Mutating a nanobody against PSEEN4031

The target was the UPF0260 protein PSEEN4031 from Pseudomonas entomophila.

Target sequence: MNADTAPFWRRKTLDQLDSKEWESLCDGCGLCCLQKLEDEEDNSVYYTSIACKLLDLQTCQCSDYPNRFKHVPDCIQLTPGKADQFKWLPPTCGYRLVSEGQDLPAWHHLVSGDRTQVHEQRISRSGRMLSENDVDEDDWEDHLIFRAG

Starting nanobody binder, numbered sequentially rather than by an antibody scheme: QVQLVESGGGLVQPGGSLRLSCAASGFTFSDYKMNWVRQPPGKGLEWVSGITPSGRRTVYADSVEGRFTIIRDNDKKMVYLQMTSLKTEDTAVYYCAKDRIRRFYGEPGEGSHEGQGTQVTVSS

Co-folded model of the target and the binder:
């Protein structure tokens, strides 16, 4: 195989992706929709199992993606211009992996052809989350699951 | 820019009471746990009390539990420390501090900050 047949994520930087390529990098894990805490001393970001009110807890899909900013003004939007700050994304996130010059994992749907692998491999937390509507923000520290970069 | 301004310190006799106040500005106050710390003469900083962002949970050092009460008012961006049954060993400069742990929204925070402090002196 020559370089002209390599997949786009091995050939292009994030700023070179068209919108279709960009959106396809998302593995559907839903982890970026989990509530997060920062330690401001070293800027470490800790993920909780507490999900955004719009996240479907089984499918890990936003229930109103087109209007998400209307309902959640603080919803995070990823752009290529912020790629140097992607250390806070989960280590498995396609946007983080590509920004760091790494390949996509075998279970990623662009590699496997199977969008269910992210759930079957327990990369997502399908069925293992609580809605923010059900947990007081004061208690989020009791629900930490992992630290990103 | 983050600012924390403490007030309400003074000279008081043992057994007396004082209420310290802390006015906060320059950050989203309701996102942060708040703390009181103190520095006794010739000693390092000593944590006194903390309060969660909503104000629902409070925690105290053993040395002050039952005598001090931490309170916050998110609408006014204020933290208070009600001190009763004061002892000479409570003599210190008291500092209001925002906690280093905050809710993350995709942008890094500006770091921890403490105010200038307010002097509490307990002596007969």
């Amino acid at each position: 195989m020559n370089a002209d047949t390599a997949p786009f994520w091995r050939r292009k930087t994030l700023d070179q992706l068209d919108s279709k390529e960009w959106e396809s990098l998302c593995d559907g894990c839903g982890l970026c929709c989990l509530q997060k805490l920062e330690d401001e001393e070293d800027n470490s970001v800790y993920y909780t199992s507490i999900a955004c009110k719009l996240l479907d807890l089984q499918t890990c899909q936003c229930s109103d993606y087109p209007n998400r900013f209307k309902h959640v003004p603080d919803c995070i939007q990823l752009t290529p211009g912020k790629a140097d700050q992607f250390k806070w994304l989960p280590p498995t996130c396609g946007y983080r992996l590509v920004s760091e010059g790494q390949d996509l994992p075998a279970w990623h749907h662009l590699v496997s052809g199977d969008r269910t692998q992210v759930h079957e491999q327990r990369i997502s937390r399908s069925g293992r989350m609580l809605s923010e509507n059900d947990v007081d923000e004061d208690d989020w520290e009791d629900h930490l699951i992992f630290r990103a970069g | 820019q983050v600012q924390l301004v403490e007030s309400g310190g003074g000279l008081v006799q043992p057994g007396g009471s004082l209420r310290l106040s802390c006015a906060a500005s320059g950050f989203t106050f309701s996102d942060y746990k708040m703390n009181w710390v103190r520095q006794p003469p010739g000693k390092g900083l000593e944590w006194v009390s903390g309060i969660t962002p909503s104000g629902r949970r409070t925690v105290y050092a053993d040395s002050v539990e039952g005598r001090f009460t931490i309170i916050r008012d998110n609408d006014k961006k204020m933290v208070y420390l009600q001190m009763t049954s004061l002892k000479t060993e409570d003599t210190a400069v008291y500092y209001c501090a925002k906690d280093r742990i905050r809710r993350f929204y995709g942008e890094p925070g500006e770091g921890s900050h403490e105010g200038q402090g307010t002097q509490v002196t307990v002596s007969s």

All the structures and changes in binding described here were predicted by computation, and none was measured.

We began with two mutations in the binder, P53->H + F104->W. P53 only grazed target D138, while F104 made a backbone-to-backbone hydrogen bond with target K36 and rested against target K36, L37, E38, V45 and W88. The predicted effect on binding was slightly favorable, and this design became the parent sequence, the base for further mutations. H53 hydrogen-bonded to target D138, and W104 kept the backbone bond while trading target L37 for I76. Binder I101 reached target E141, and binder E107 lost its salt bridge to target K82. This design alone could not tell us which mutation helped.

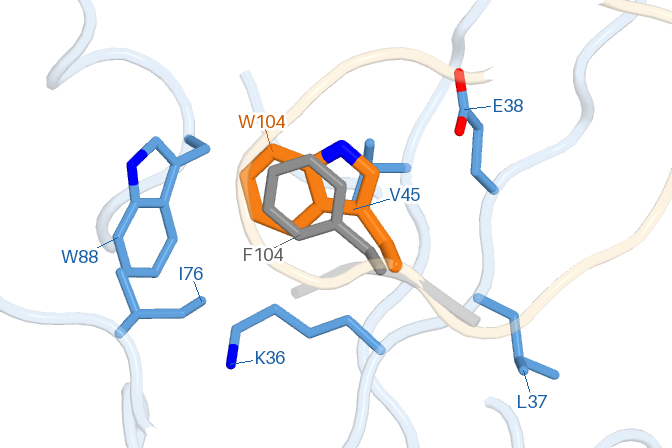
F104->W, with the old side chain in gray, the new one in orange, and target K36, L37, E38, V45, I76 and W88 in blue. Only one of the repeated predictions is pictured each time, with dashes for its possible hydrogen bonds; the text goes by what most predictions agree on, which may be fewer bonds.

Next came R57->H, at an arginine that formed a salt bridge with target D139 and a hydrogen bond to the backbone of target D138. Predicted affinity turned out essentially unchanged, so the parent sequence stayed. Histidine only brushed those two aspartates, which suggested that the arginine's bonds contributed little overall.

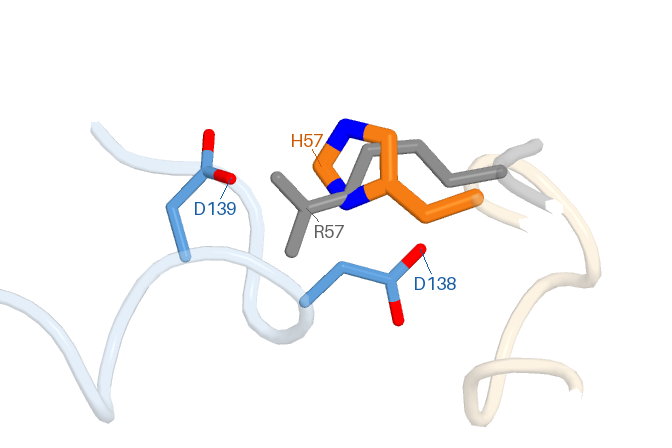
R57->H beside target D138 and D139.

W104->R replaced the tryptophan that lay against target K36, E38, V45, I76 and W88. After this mutation, the binder was predicted to bind far more loosely, and the design was dropped. It could no longer be placed reliably on the target. Presumably a flexible, charged side chain was a poor substitute for an aromatic ring on this largely nonpolar patch.

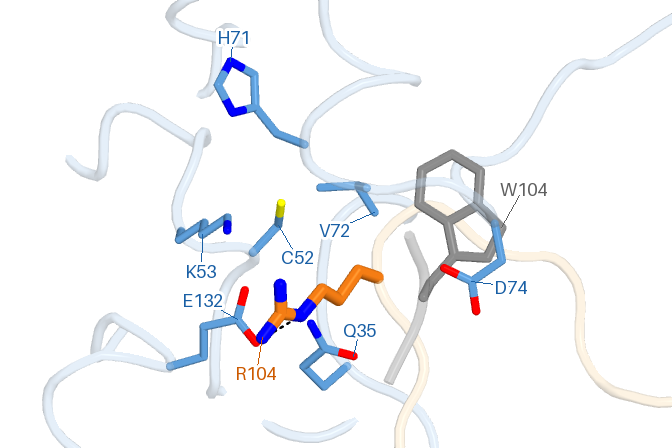
W104->R, with the parent binder laid onto the new pose, and target Q35, C52, K53, H71, V72, D74 and E132.

R57->N returned to the arginine that contacted target D138 and D139. With asparagine there, the binder was expected to bind about as tightly, and the parent sequence was retained. N57 made no lasting contact with the target. Exposed salt bridges often add little because water competes for both partners, which would fit both substitutions here.

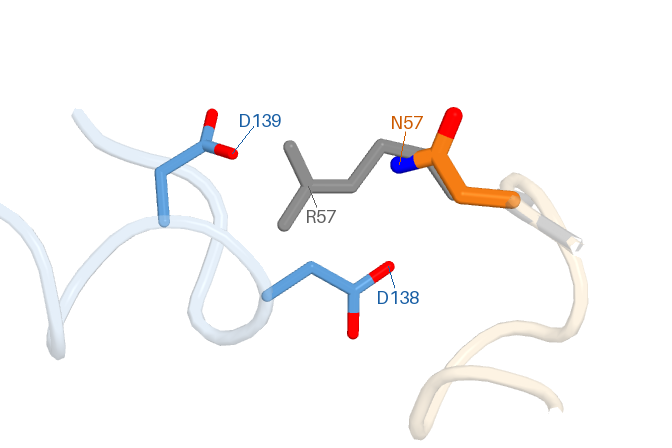
R57->N beside target D138 and D139.

E110->H changed a binder residue linked to target E40 by a backbone hydrogen bond. The computed effect on binding was neutral, and the mutation was not kept. Histidine preserved that bond, although neighboring binder G111 lost its own to target E40. A contact made through the backbone probably depended little on the side chain.

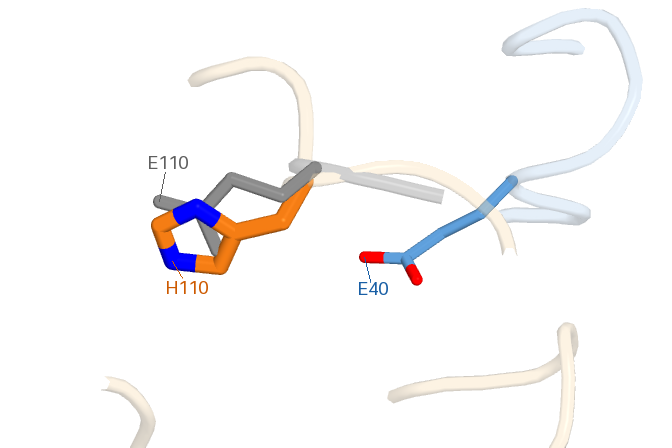
E110->H beside target E40.

I101->A + R103->K altered two binder residues together. I101 leaned on target L37, D39 and E141, while R103 hydrogen-bonded to target Q35 and lay against target W140. Predicted affinity turned out far lower, and the pair was discarded. No dependable pose emerged. Alanine lacks most of isoleucine's nonpolar surface, and lysine lacks the flat guanidinium group that suits a tryptophan ring, so either loss, or both, could have been responsible.

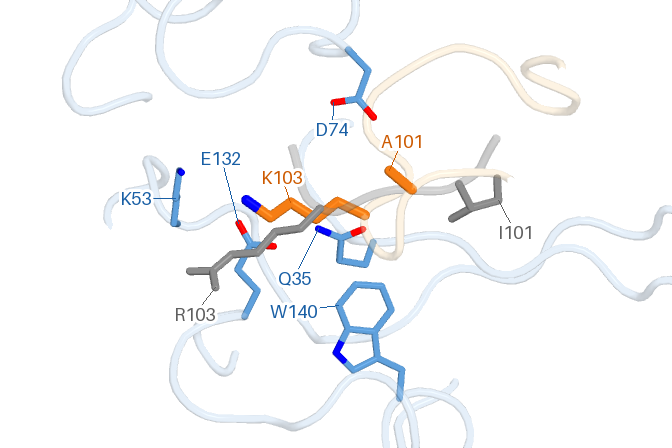
I101->A + R103->K, with the parent binder laid onto the new pose, and target Q35, K53, D74, E132 and W140.

T52->K replaced a threonine that sat against target D138 and hydrogen-bonded to it. After this mutation, the binder was predicted to bind more loosely, so threonine stayed. Lysine still touched target D138, but bonded to its backbone and formed no salt bridge. The position seemed to suit a short hydroxyl side chain better than a long positive one, even beside an acid.

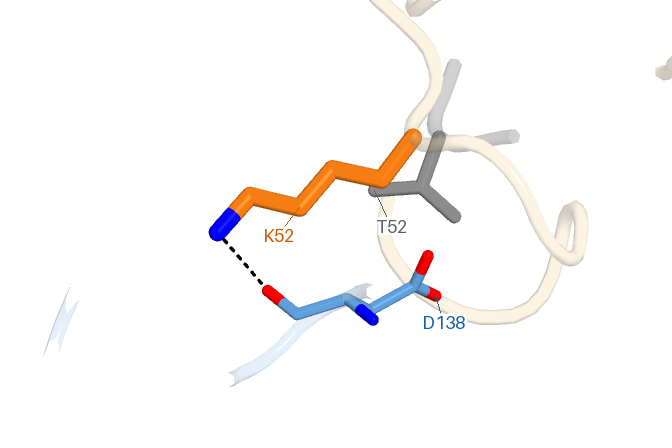
T52->K beside target D138.

H53->S exchanged the histidine that held target D138 through backbone and side-chain hydrogen bonds. With serine, the binder was expected to bind about as tightly, and the parent sequence stood. The backbone bond disappeared, but serine still hydrogen-bonded to the aspartate, which may have been enough to stand in for histidine.

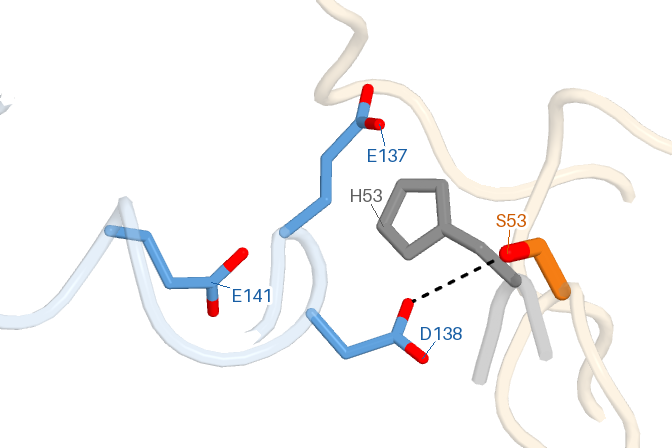
H53->S with target E137, D138 and E141.

W104->F restored the original residue where tryptophan had touched target K36, E38, V45, I76 and W88. The predicted effect on binding was favorable, and this became the parent sequence. Phenylalanine regained target L37 in place of I76, and binder E107 recovered its salt bridge to target K82, so the smaller ring apparently fitted better. Only P53->H now separated the binder from the start, which pointed to it as the source of the first design's gain.

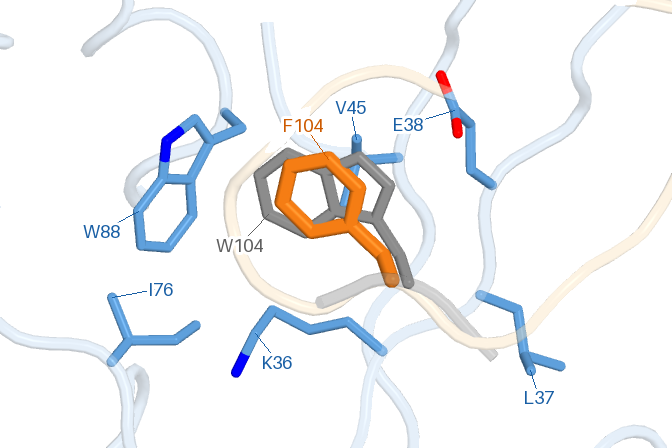
W104->F among target K36, L37, E38, V45, I76 and W88.

T52->S removed a methyl group from the threonine that touched and hydrogen-bonded to target D138. Computed affinity turned out about the same, and the parent sequence kept threonine. Serine made both contacts, consistent with the hydroxyl being the useful part. Nearby, binder R57 swapped its salt bridge with target D139 for a bond to the backbone of target D138.

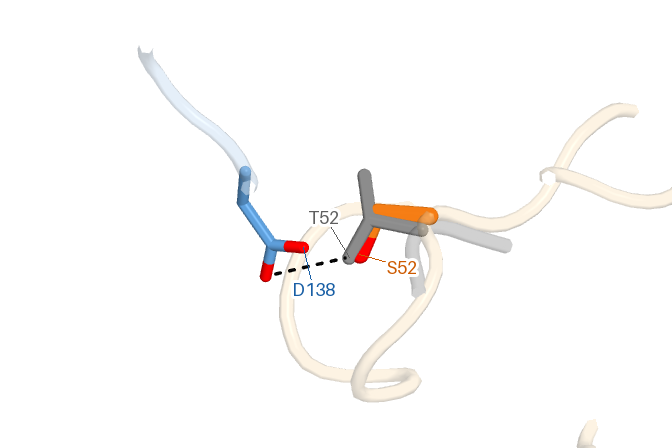
T52->S beside target D138.

P108->M replaced a proline that only skimmed target E38, N43 and Q85. After this mutation, the binder was expected to bind more loosely, and proline stayed. Methionine settled against target N43, V45 and W88, but packing was lost between binder Y32 and target E40, and between binder T52 and target D138. Binder D31 also came near the like charge of target E137. Those distant shifts may have outweighed the local gain.

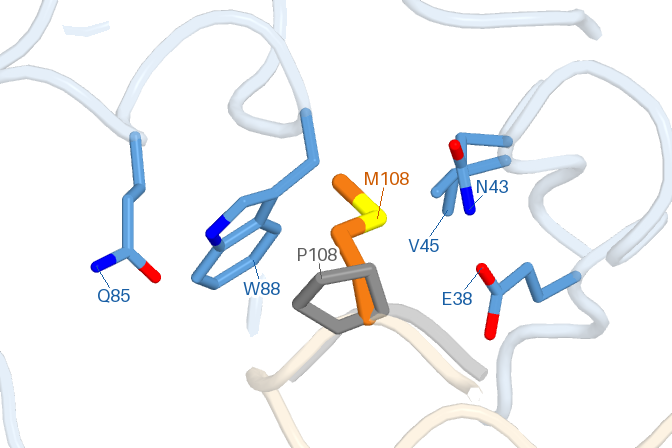
P108->M with target E38, N43, V45, Q85 and W88.

H53->Y changed a histidine whose contact in this parent sequence was a backbone hydrogen bond to target D138. With tyrosine, the binder was expected to bind more tightly, and the design became the parent sequence. Y53 kept the bond and lay against target E137, while binder R103 gained contact with target L37 and binder R57 bonded to the backbone of target D138. The larger ring may have helped seat the binder against this acidic helix.

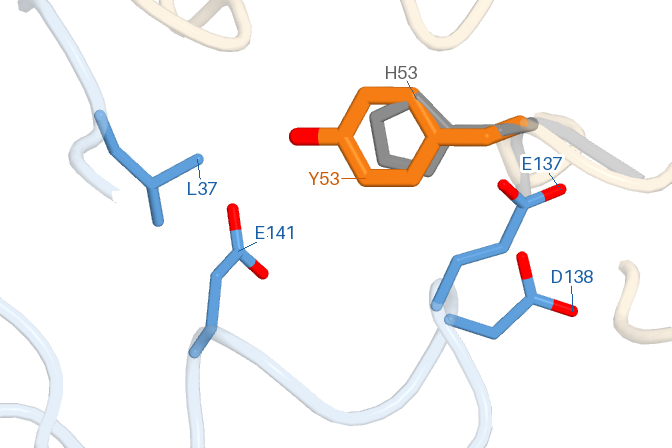
H53->Y with target L37, E137, D138 and E141.

P108->H revisited the proline at the fringe of target E38, N43 and Q85. The modelled effect on binding was neutral, and the mutation was left behind. Histidine hydrogen-bonded to target E38 and pressed against it and target N43, but binder Y53 and S54 lost their backbone bonds to target D138. Gains and losses perhaps cancelled.

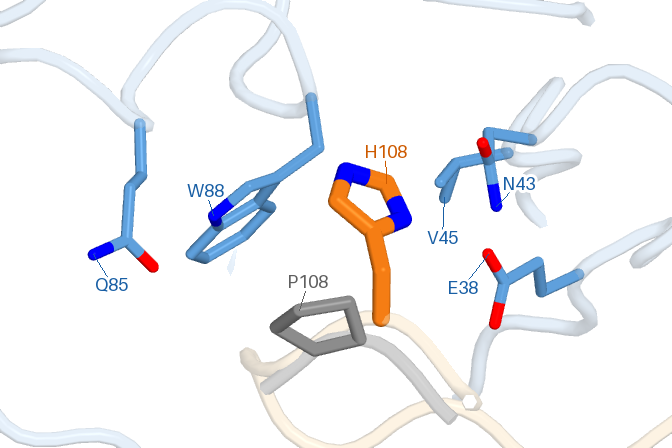
P108->H with target E38, N43, V45, Q85 and W88.

T52->S was then made with tyrosine at binder position 53, where the threonine still touched and hydrogen-bonded to target D138. Predicted affinity turned out higher, and serine joined the parent sequence. It made the same contacts as threonine, while binder Y53 slipped off target E137 and binder R57 lost its bond to the backbone of target D138. These contacts did not explain the gain. Since the same mutation had been neutral beside histidine, its value appeared to depend on its neighbor.

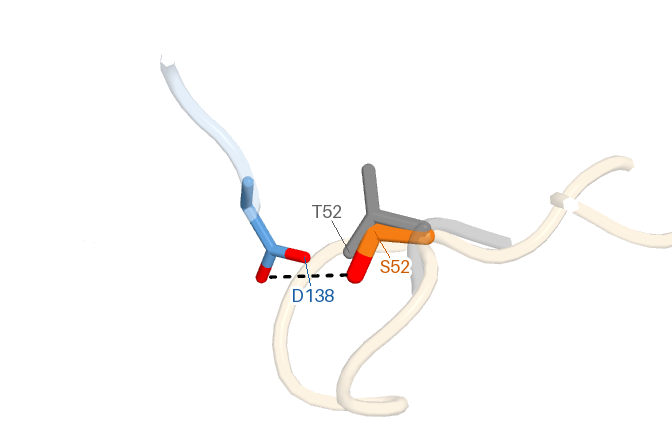
T52->S next to target D138.

F104->I put a branched aliphatic side chain in place of the ring that spanned target K36, L37, E38, V45 and W88. After this mutation, the binder was predicted to bind more loosely, and phenylalanine was retained. Isoleucine kept the backbone bond to target K36 but no longer reached target L37, V45 or W88, and binder R102 lost its salt bridges to target E38 and E40. Being nonpolar was apparently not enough without the reach of a ring.

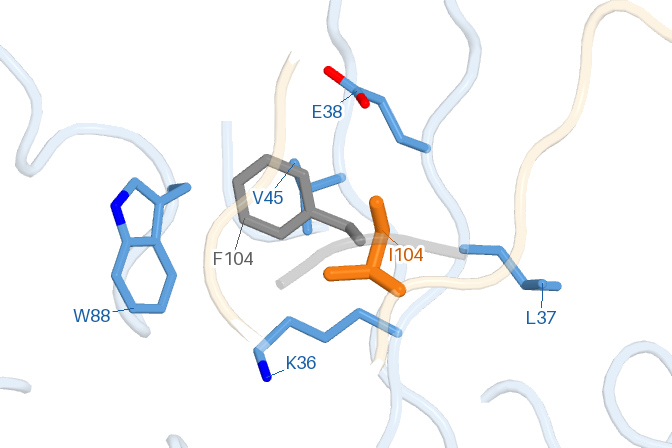
F104->I among target K36, L37, E38, V45 and W88.

G106->V added a side chain where glycine had made only glancing contact with target I76, Q85 and W88. With valine, the binder was expected to bind far less tightly, and the design was set aside. V106 rested on target I76, but binder S54, R56 and R57 lost contacts with target E137 or D138 while other contacts formed nearby. That reshuffling hardly explained so large a drop. Possibly the loop needed a backbone shape or a close approach that glycine allows and valine resists.

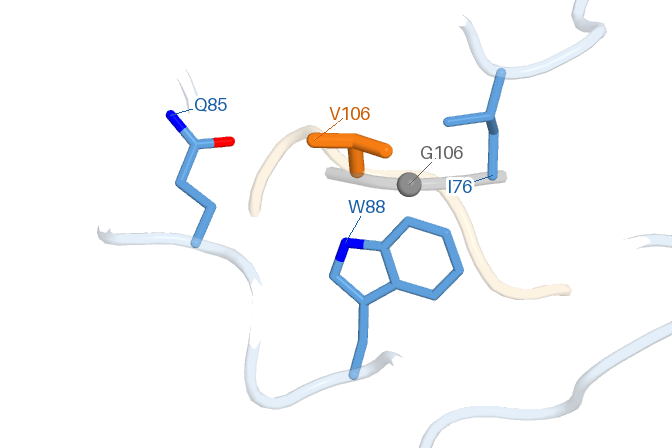
G106->V with target I76, Q85 and W88.

P108->Y replaced the proline, which now lightly touched target E38 and Q85. The predicted effect on binding was neutral, and the parent sequence stayed. Tyrosine lay against target E38, N43 and W88 and hydrogen-bonded to that tryptophan's backbone, while binder E107 lost its salt bridge to target K82, perhaps offsetting the gain. Because this large ring was tolerated, size alone could not account for the methionine result.

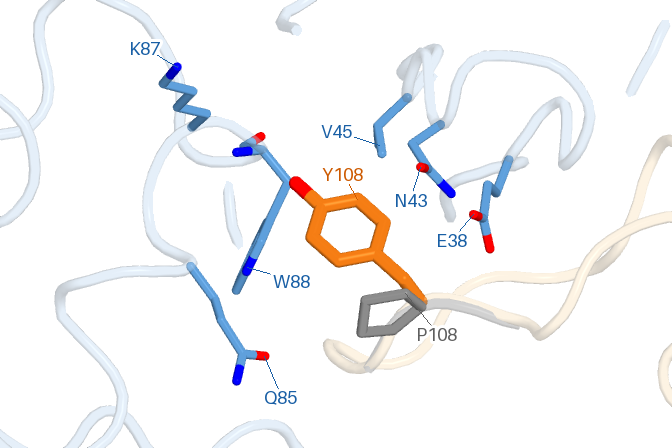
P108->Y with target E38, N43, V45, Q85, K87 and W88.

K98->N exchanged a lysine that formed a salt bridge with target E40. Computed affinity turned out essentially unchanged, and lysine was kept. Asparagine scarcely reached the glutamate, while binder G111 gained a backbone bond to it. Binder Y32, R100 and R102 also held target E40, which probably made the lysine dispensable.

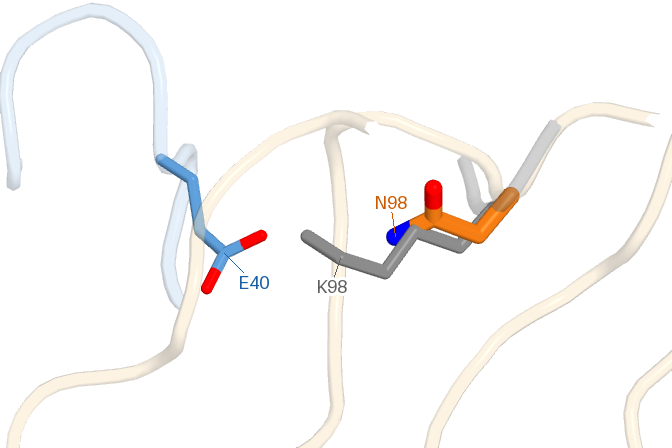
K98->N beside target E40.

The best design overall carried T52->S + P53->Y relative to the start. It was predicted to bind far better than the starting nanobody, and its interface was modelled with confidence.

Final sequence: QVQLVESGGGLVQPGGSLRLSCAASGFTFSDYKMNWVRQPPGKGLEWVSGISYSGRRTVYADSVEGRFTIIRDNDKKMVYLQMTSLKTEDTAVYYCAKDRIRRFYGEPGEGSHEGQGTQVTVSS

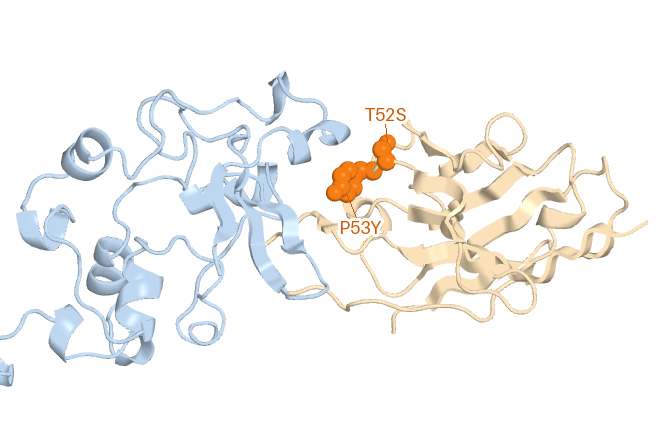
The whole final complex, with the target in pale blue, the binder in pale orange, and the side chains from T52->S + P53->Y as orange spheres.

So what did this target want from a binder? The predictions favored a loop, binder R100 to F104, that paired its backbone with target K36, E38 and E40. Along it, binder R100, R102 and R103 met target acids, I101 covered target L37, and R103 also lay on target W140. At binder position 104 they favored phenylalanine over both tryptophan and isoleucine, and at 106 they favored glycine over valine. Against the target helix carrying E137 and D138, they favored a small hydroxyl side chain at binder position 52 together with tyrosine at 53.

The predictions argued most strongly against arginine at binder position 104, valine at 106, and I101->A + R103->K, and also against lysine at 52 and methionine at 108. Binder positions 57, 98 and 110 tolerated the substitutions tried, and extra contacts from 108 brought no predicted gain. Acidic as this surface was, the predictions favored preserving the fit of the central loop and tuning the residues beside target D138 over simply adding positive charge.